# Designing a minibinder against a DUF5615 protein

The target was a DUF5615 domain-containing protein from Actinomycetota. Its site consisted largely of loops, with exposed backbone, acidic side chains and a basic stretch.

Target sequence: MRLLLDEMLSRSIAEGLRRRGHDAIALTEDPSWVSLGDAEVLDLARTERRALVTNNVADFRALHLQATEPSAAGHFGIIFLSSRRRRRKSDTGPIIKALEEMLATHAQDDALANSEAWL

Starting binder, 85 residues: SLTEEAIEELGREARKEINELKREVERATDPDEEYDLLDELRKVIKRFLREYKRRFGNRESEVLEWLRRAGLELRRLLQEWYENN

Folding the sequences together gives this model.
Amino acid sequence: MRLLLDEMLSRSIAEGLRRRGHDAIALTEDPSWVSLGDAEVLDLARTERRALVTNNVADFRALHLQATEPSAAGHFGIIFLSSRRRRRKSDTGPIIKALEEMLATHAQDDALANSEAWL
Amino acid sequence: SLTEEAIEELGREARKEINELKREVERATDPDEEYDLLDELRKVIKRFLREYKRRFGNRESEVLEWLRRAGLELRRLLQEWYENN
């Protein structure tokens, strides 16, 4: 499974995952993506066959419902960070480890297709 | 033109709201409050970018450039937040 991290998450998470051999990128790593709205971010993830990782539960849950309607395009997964997870620099390691555990049980790009998951 | 006047009006509204939120970020004393304010700032910037696209498409302007730079500045502020917390 390949990942796209939204802009509120530290790019160090994506960098740490890549050092561990995973295919992960952060929105903040490409300046040309700065103008993308949330719907466009989910569409970018879909076209690149990536699951989206985000702390923005309300907006992306709404987009999930729209994307999974009959005849909608779908997506390759949305992974929500629990509000209990702190996101400070000392929390980067635990988040990387939790994502790596999820990746170990979801090897295929479509493992979370049209699904929501919680980290 | 009327289109240029509409763009400039959107730019004045955007600068007002975005700069006010930036001042709130600067005043925050709790790092968790600061993070939440940065997330709110992100949402406001994206709202103005969405409204710009809706009304004016891909038309280039000083206002669109300013909004893009505001988005890049938000990314820098988030990076600084992570470095300090």

Binder helices 2 and 3 lay across target Glu7 to Ser10, reaching the target's Leu27 to Glu40 segment at one end and its Arg87 to Lys89 at the other. All structures and outcomes were computed, and none was confirmed by experiment. Each trial altered the best design so far, called the incumbent.

Trial 1. R50K appeared to improve predicted binding and was carried forward. Neither arginine nor lysine at this helix 2 position made lasting contact with the target, so the contacts did not explain the gain.

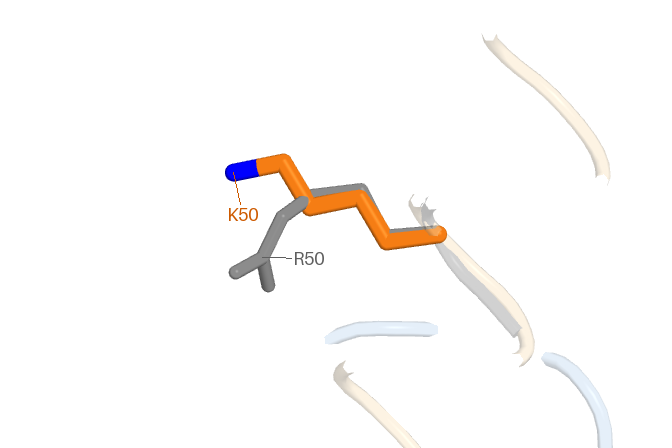
R50K, with the old side chain gray and the new one orange; target residues, blue in close-ups, were too distant to draw here. Each close-up shows one of several predicted models, with close polar atoms joined by dashes; the description keeps to bonds found in a majority of the models.

Trial 2. Given D32Y/K46H, the model expected essentially unaltered binding, and the incumbent stayed. On binder helix 2, Tyr32 traded a salt bridge with target Arg88 for packing against Arg86 and Arg88. Binder His46 replaced a salt bridge to target Glu7 with a hydrogen bond and still bonded to the target's Leu36 backbone. The new contacts may have roughly repaid the losses.

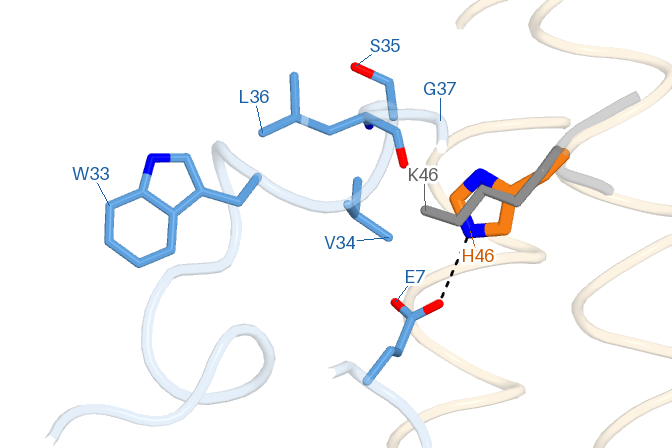
K46H, with target Glu7 and Trp33 to Gly37.

Trial 3. With P31K/G71P, predicted affinity fell sharply, and the pair was dropped. Binder Pro31 had rested against target Arg88, while binder Gly71 had grazed target Val34. The variant could not be placed reliably. Proline may have distorted helix 3, although neither substitution was tested alone.

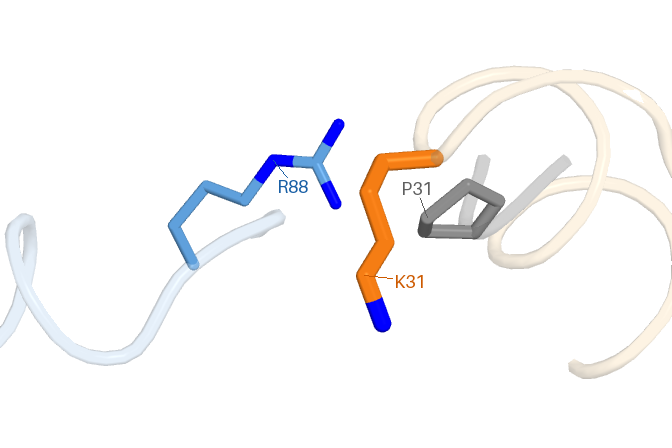
P31K overlaid on the earlier design's pose, with target Arg88.

Trial 4. R75V/W81K was flagged as probably binding much more loosely than the incumbent and was discarded. On helix 3, binder Arg75 had formed a salt bridge with target Glu7 and hydrogen bonds to the target backbone at Leu27 and Asp30. Valine kept only the packing against target Thr28 and Val34. Binder Lys81 lost tryptophan's contacts with target Arg87 and Arg88, whose positive charge may have repelled it.

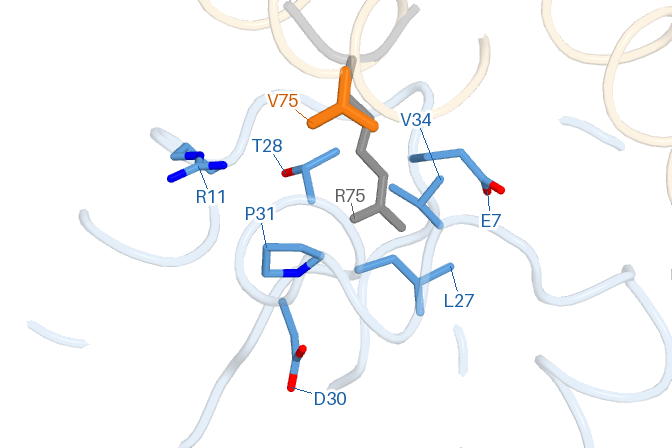
R75V, with target residues including Glu7, Leu27, Thr28, Asp30 and Val34.

Trial 5. D39N/K53R appeared to strengthen modelled binding and gave the new incumbent. On helix 2, binder Asn39 still packed against target Met8 and added a hydrogen bond to target Asn56, plausibly because an amide can donate as well as accept. Binder Lys43 gained a salt bridge with target Asp59. Binder Arg53 repeated lysine's bonds to target Glu40 and the Ser35 backbone.

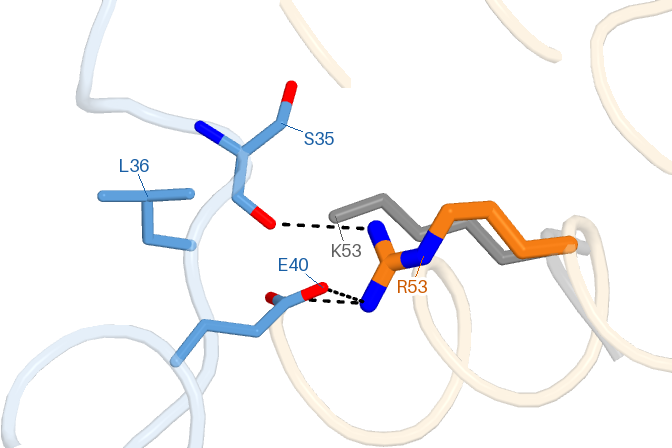
K53R, with target Ser35, Leu36 and Glu40.

Trial 6. Given D32V/Y82I, the model expected diminished binding, so neither was kept. Binder Val32 lost aspartate's salt bridges to target Arg86 and Arg88. On helix 3, binder Ile82 touched target Ser10 and Lys89 but, lacking a hydroxyl, lost tyrosine's hydrogen bonds to the target backbone at Met8 and Ser10. Either loss could have mattered.

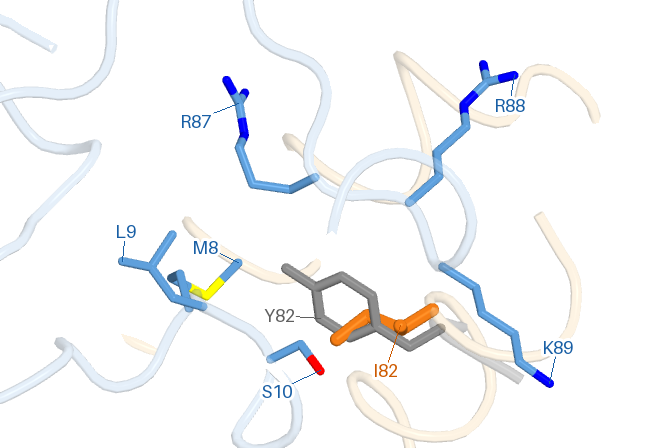
Y82I, with target Met8 to Ser10 and Arg87 to Lys89.

Trial 7. When the binder carried L72P/Y82V, its predicted affinity dropped steeply, and the incumbent stood. Binder Leu72 had packed against target Pro31 and Val34, and binder Tyr82 had bonded to the target's Met8 loop. No dependable arrangement of the complex emerged, perhaps again because proline, which lacks a backbone NH, disrupted helix 3.

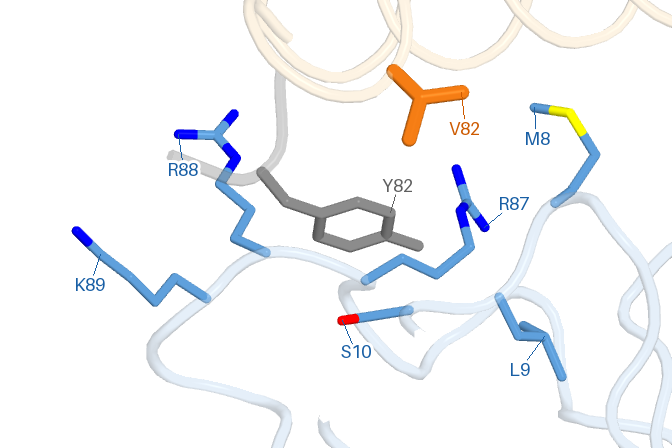
Y82V overlaid on the earlier design's pose, with target Met8 to Ser10 and Arg87 to Lys89.

Trial 8. Y35N/K46L was predicted to bind far more loosely and was set aside. On helix 2, binder Tyr35 had packed against target Met8 and hydrogen-bonded to its backbone and to target Asn55; the shorter asparagine bonded only to target Arg87. Binder Leu46 lost lysine's bonds to target Glu7 and the Val34 and Leu36 backbone, polar partners that probably suited leucine poorly.

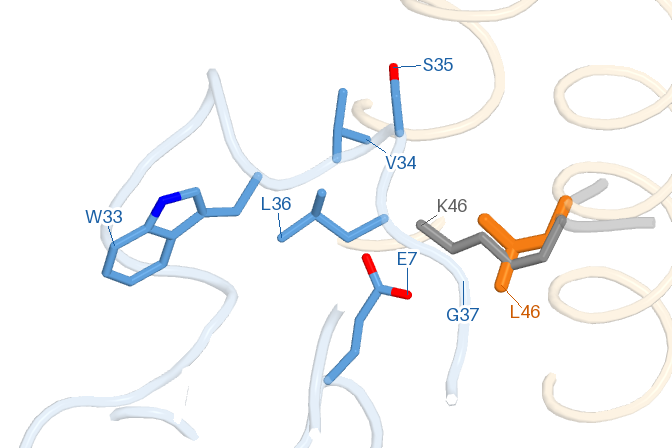
K46L, with target Glu7 and Trp33 to Gly37.

Trial 9. Y82H appeared to leave predicted binding about the same and was not adopted. Binder His82 kept the hydrogen bond to the target's Met8 backbone and bonded to the backbone of target Arg87 in place of Ser10. A smaller ring with a hydrogen-bond donor apparently could stand in for tyrosine.

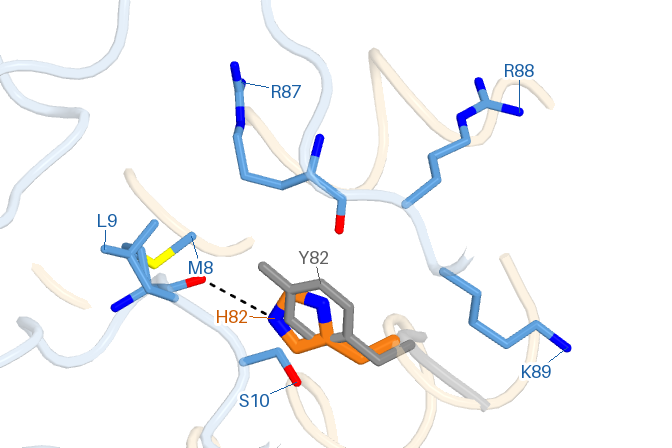
Y82H, with target Met8 to Ser10 and Arg87 to Lys89.

Trial 10. Given R53K, the model expected similar binding, and binder Arg53 remained. Either positive side chain reached target Glu40 and the Ser35 backbone. Because this reversal left binder Asn39 in place at no clear cost, it pointed to D39N as the source of the gain in trial 5.

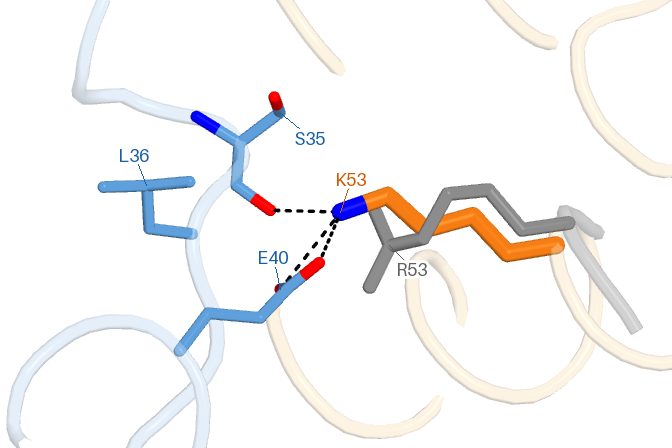
R53K, with target Ser35, Leu36 and Glu40.

Trial 11. With G71S/E83L in helix 3, computed affinity fell greatly, and both were dropped. Binder Ser71 pressed against target Val34, which glycine had only brushed, and binder Leu72 lost contact with target Pro31. Binder Leu83 bonded through its backbone to target Lys89, which glutamate had scarcely touched. Crowding at position 71 was possible, but these modest shifts did not clearly explain so large a loss.

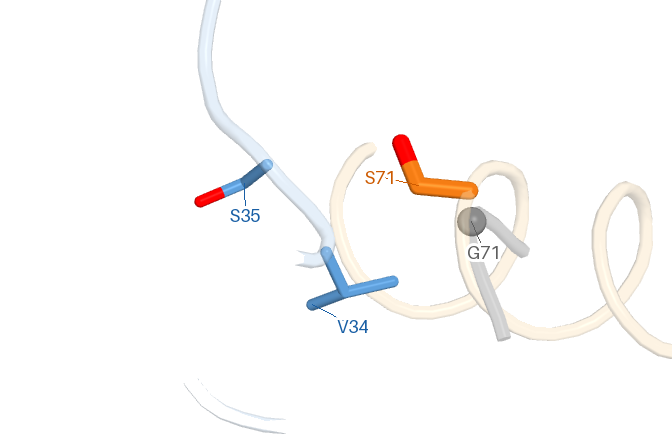
G71S, with target Val34 and Ser35.

Trial 12. L49F/Y82H was flagged by the model as probably tighter and became the incumbent. On helix 2, binder Phe49 lay against target Ser35 as leucine had, while binder His82 preserved the bonds to the target's Met8 and Ser10 backbone. Binder Lys46 gained packing against target Gly37, and binder Asn85 a backbone bond with target Lys89. Since Y82H alone had been neutral, phenylalanine's broader surface probably helped, by itself or together with histidine.

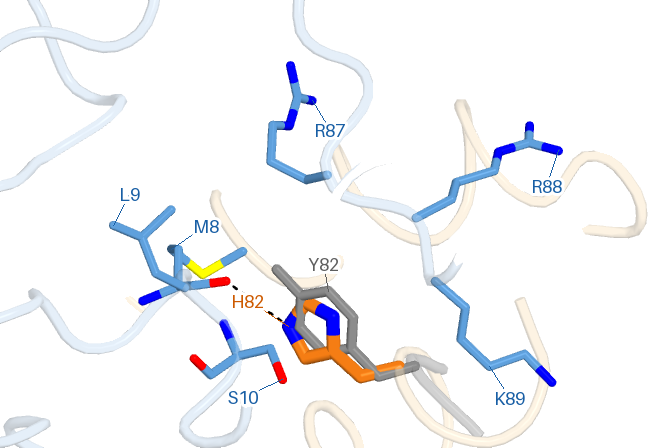
Y82H, with target Met8 to Ser10 and Arg87 to Lys89.

Trial 13. L72A/H82D appeared to impair predicted binding severely and was discarded. Binder Ala72 lost leucine's packing against target Pro31 and hardly reached target Val34. Binder Asp82 bonded to target Ser10 but no longer to the Met8 backbone. Lost hydrophobic cover and the lack of a side-chain donor may both have contributed.

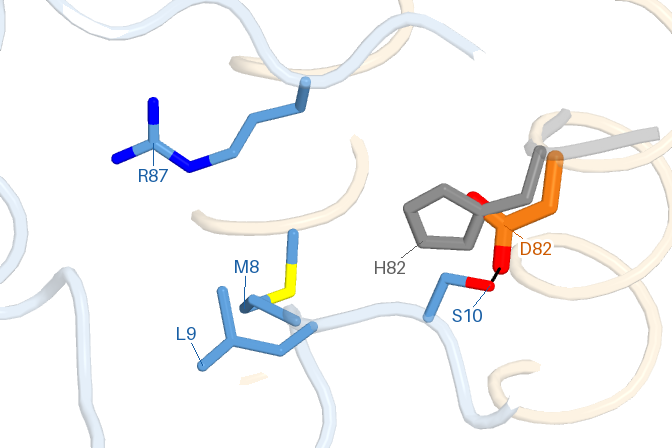
H82D, with target Met8, Leu9, Ser10 and Arg87.

Trial 14. Given D32E/L72V, the model expected weaker binding, and the incumbent stayed. Binder Glu32 preserved the salt bridge with target Arg88, whereas binder Val72 lost target Pro31 and only grazed Val34. Binder His82 also lost its bond to the target's Ser10 backbone. Shortening position 72 seemed the likelier cause, though it was not isolated.

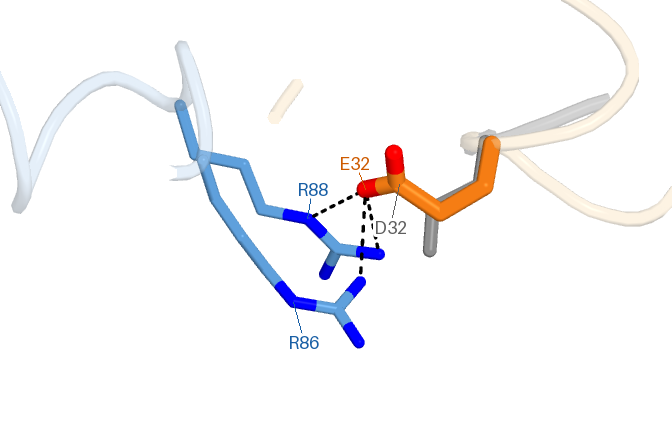
D32E, with target Arg86 and Arg88.

Trial 15. When the binder carried H82F, its predicted affinity fell, so histidine was retained. Phenylalanine packed against target Leu9 and Ser10 but could not reproduce histidine's hydrogen bonds to the target's Met8 and Ser10 backbone. This lone substitution gave the clearest suggestion that the ring needed a polar group.

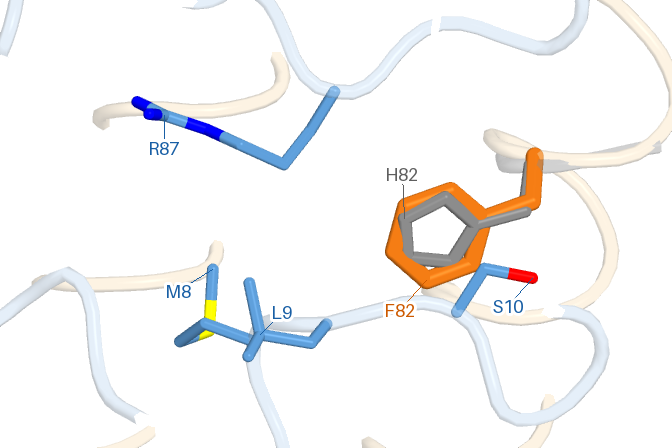
H82F, with target Met8, Leu9, Ser10 and Arg87.

Trial 16. Y35E/N39Q was flagged as probably looser in the model and was not kept. Binder Glu35 gained a salt bridge with target Arg87 but gave up tyrosine's contacts with target Met8 and Asn55. Binder Gln39 still touched target Met8 yet lost the bond to Asn56, perhaps because its longer side chain misplaced the amide.

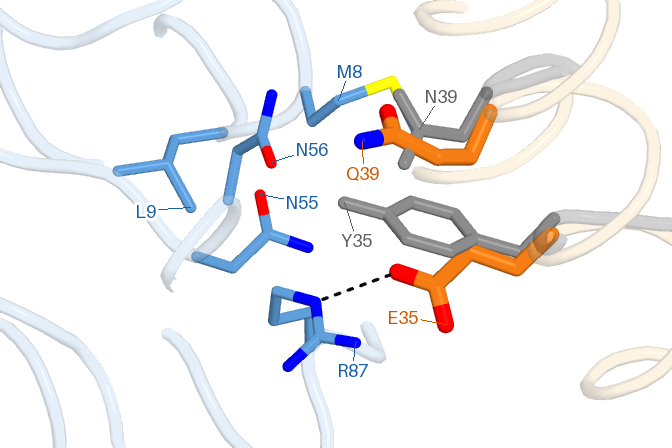
Y35E/N39Q, with target Met8, Leu9, Asn55, Asn56 and Arg87.

The best design came from trial 12, carried D39N/L49F/R50K/K53R/Y82H, and was predicted to bind far better than the start, with a confidently modelled interface.

Final sequence: SLTEEAIEELGREARKEINELKREVERATDPDEEYDLLNELRKVIKRFFKEYRRRFGNRESEVLEWLRRAGLELRRLLQEWHENN

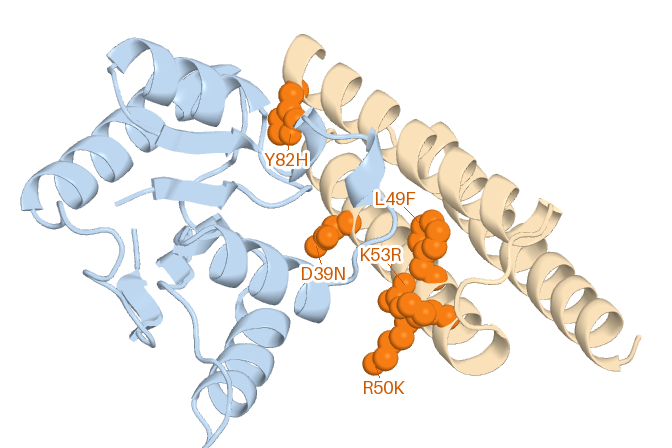
The final complex, with the target pale blue, the binder pale orange and side chains that differ from the start as orange spheres.

The predictions favored a binder that packed around target Met8 while hydrogen-bonding to nearby backbone and asparagines. That meant tyrosine at binder position 35, asparagine at 39, and a ring with a donor, histidine or tyrosine, at 82. They also favored long, positive binder side chains opposite the target's acids: Lys46 and Arg75 for target Glu7, Arg42 for target Asp38, Lys43 for target Asp59, and lysine or arginine at 53 for target Glu40.

Toward the ends of the site, the favored design set binder Leu72 against target Pro31 and Val34, binder Phe49 against target Ser35, and binder Asp32 and Trp81 against target Arg88. The predictions discouraged phenylalanine at binder position 82. On the less certain evidence of paired substitutions, they also argued against proline in helix 3, enlarging position 71, shortening 35 or 72, and replacing the positive side chains at 46 or 75 with nonpolar ones.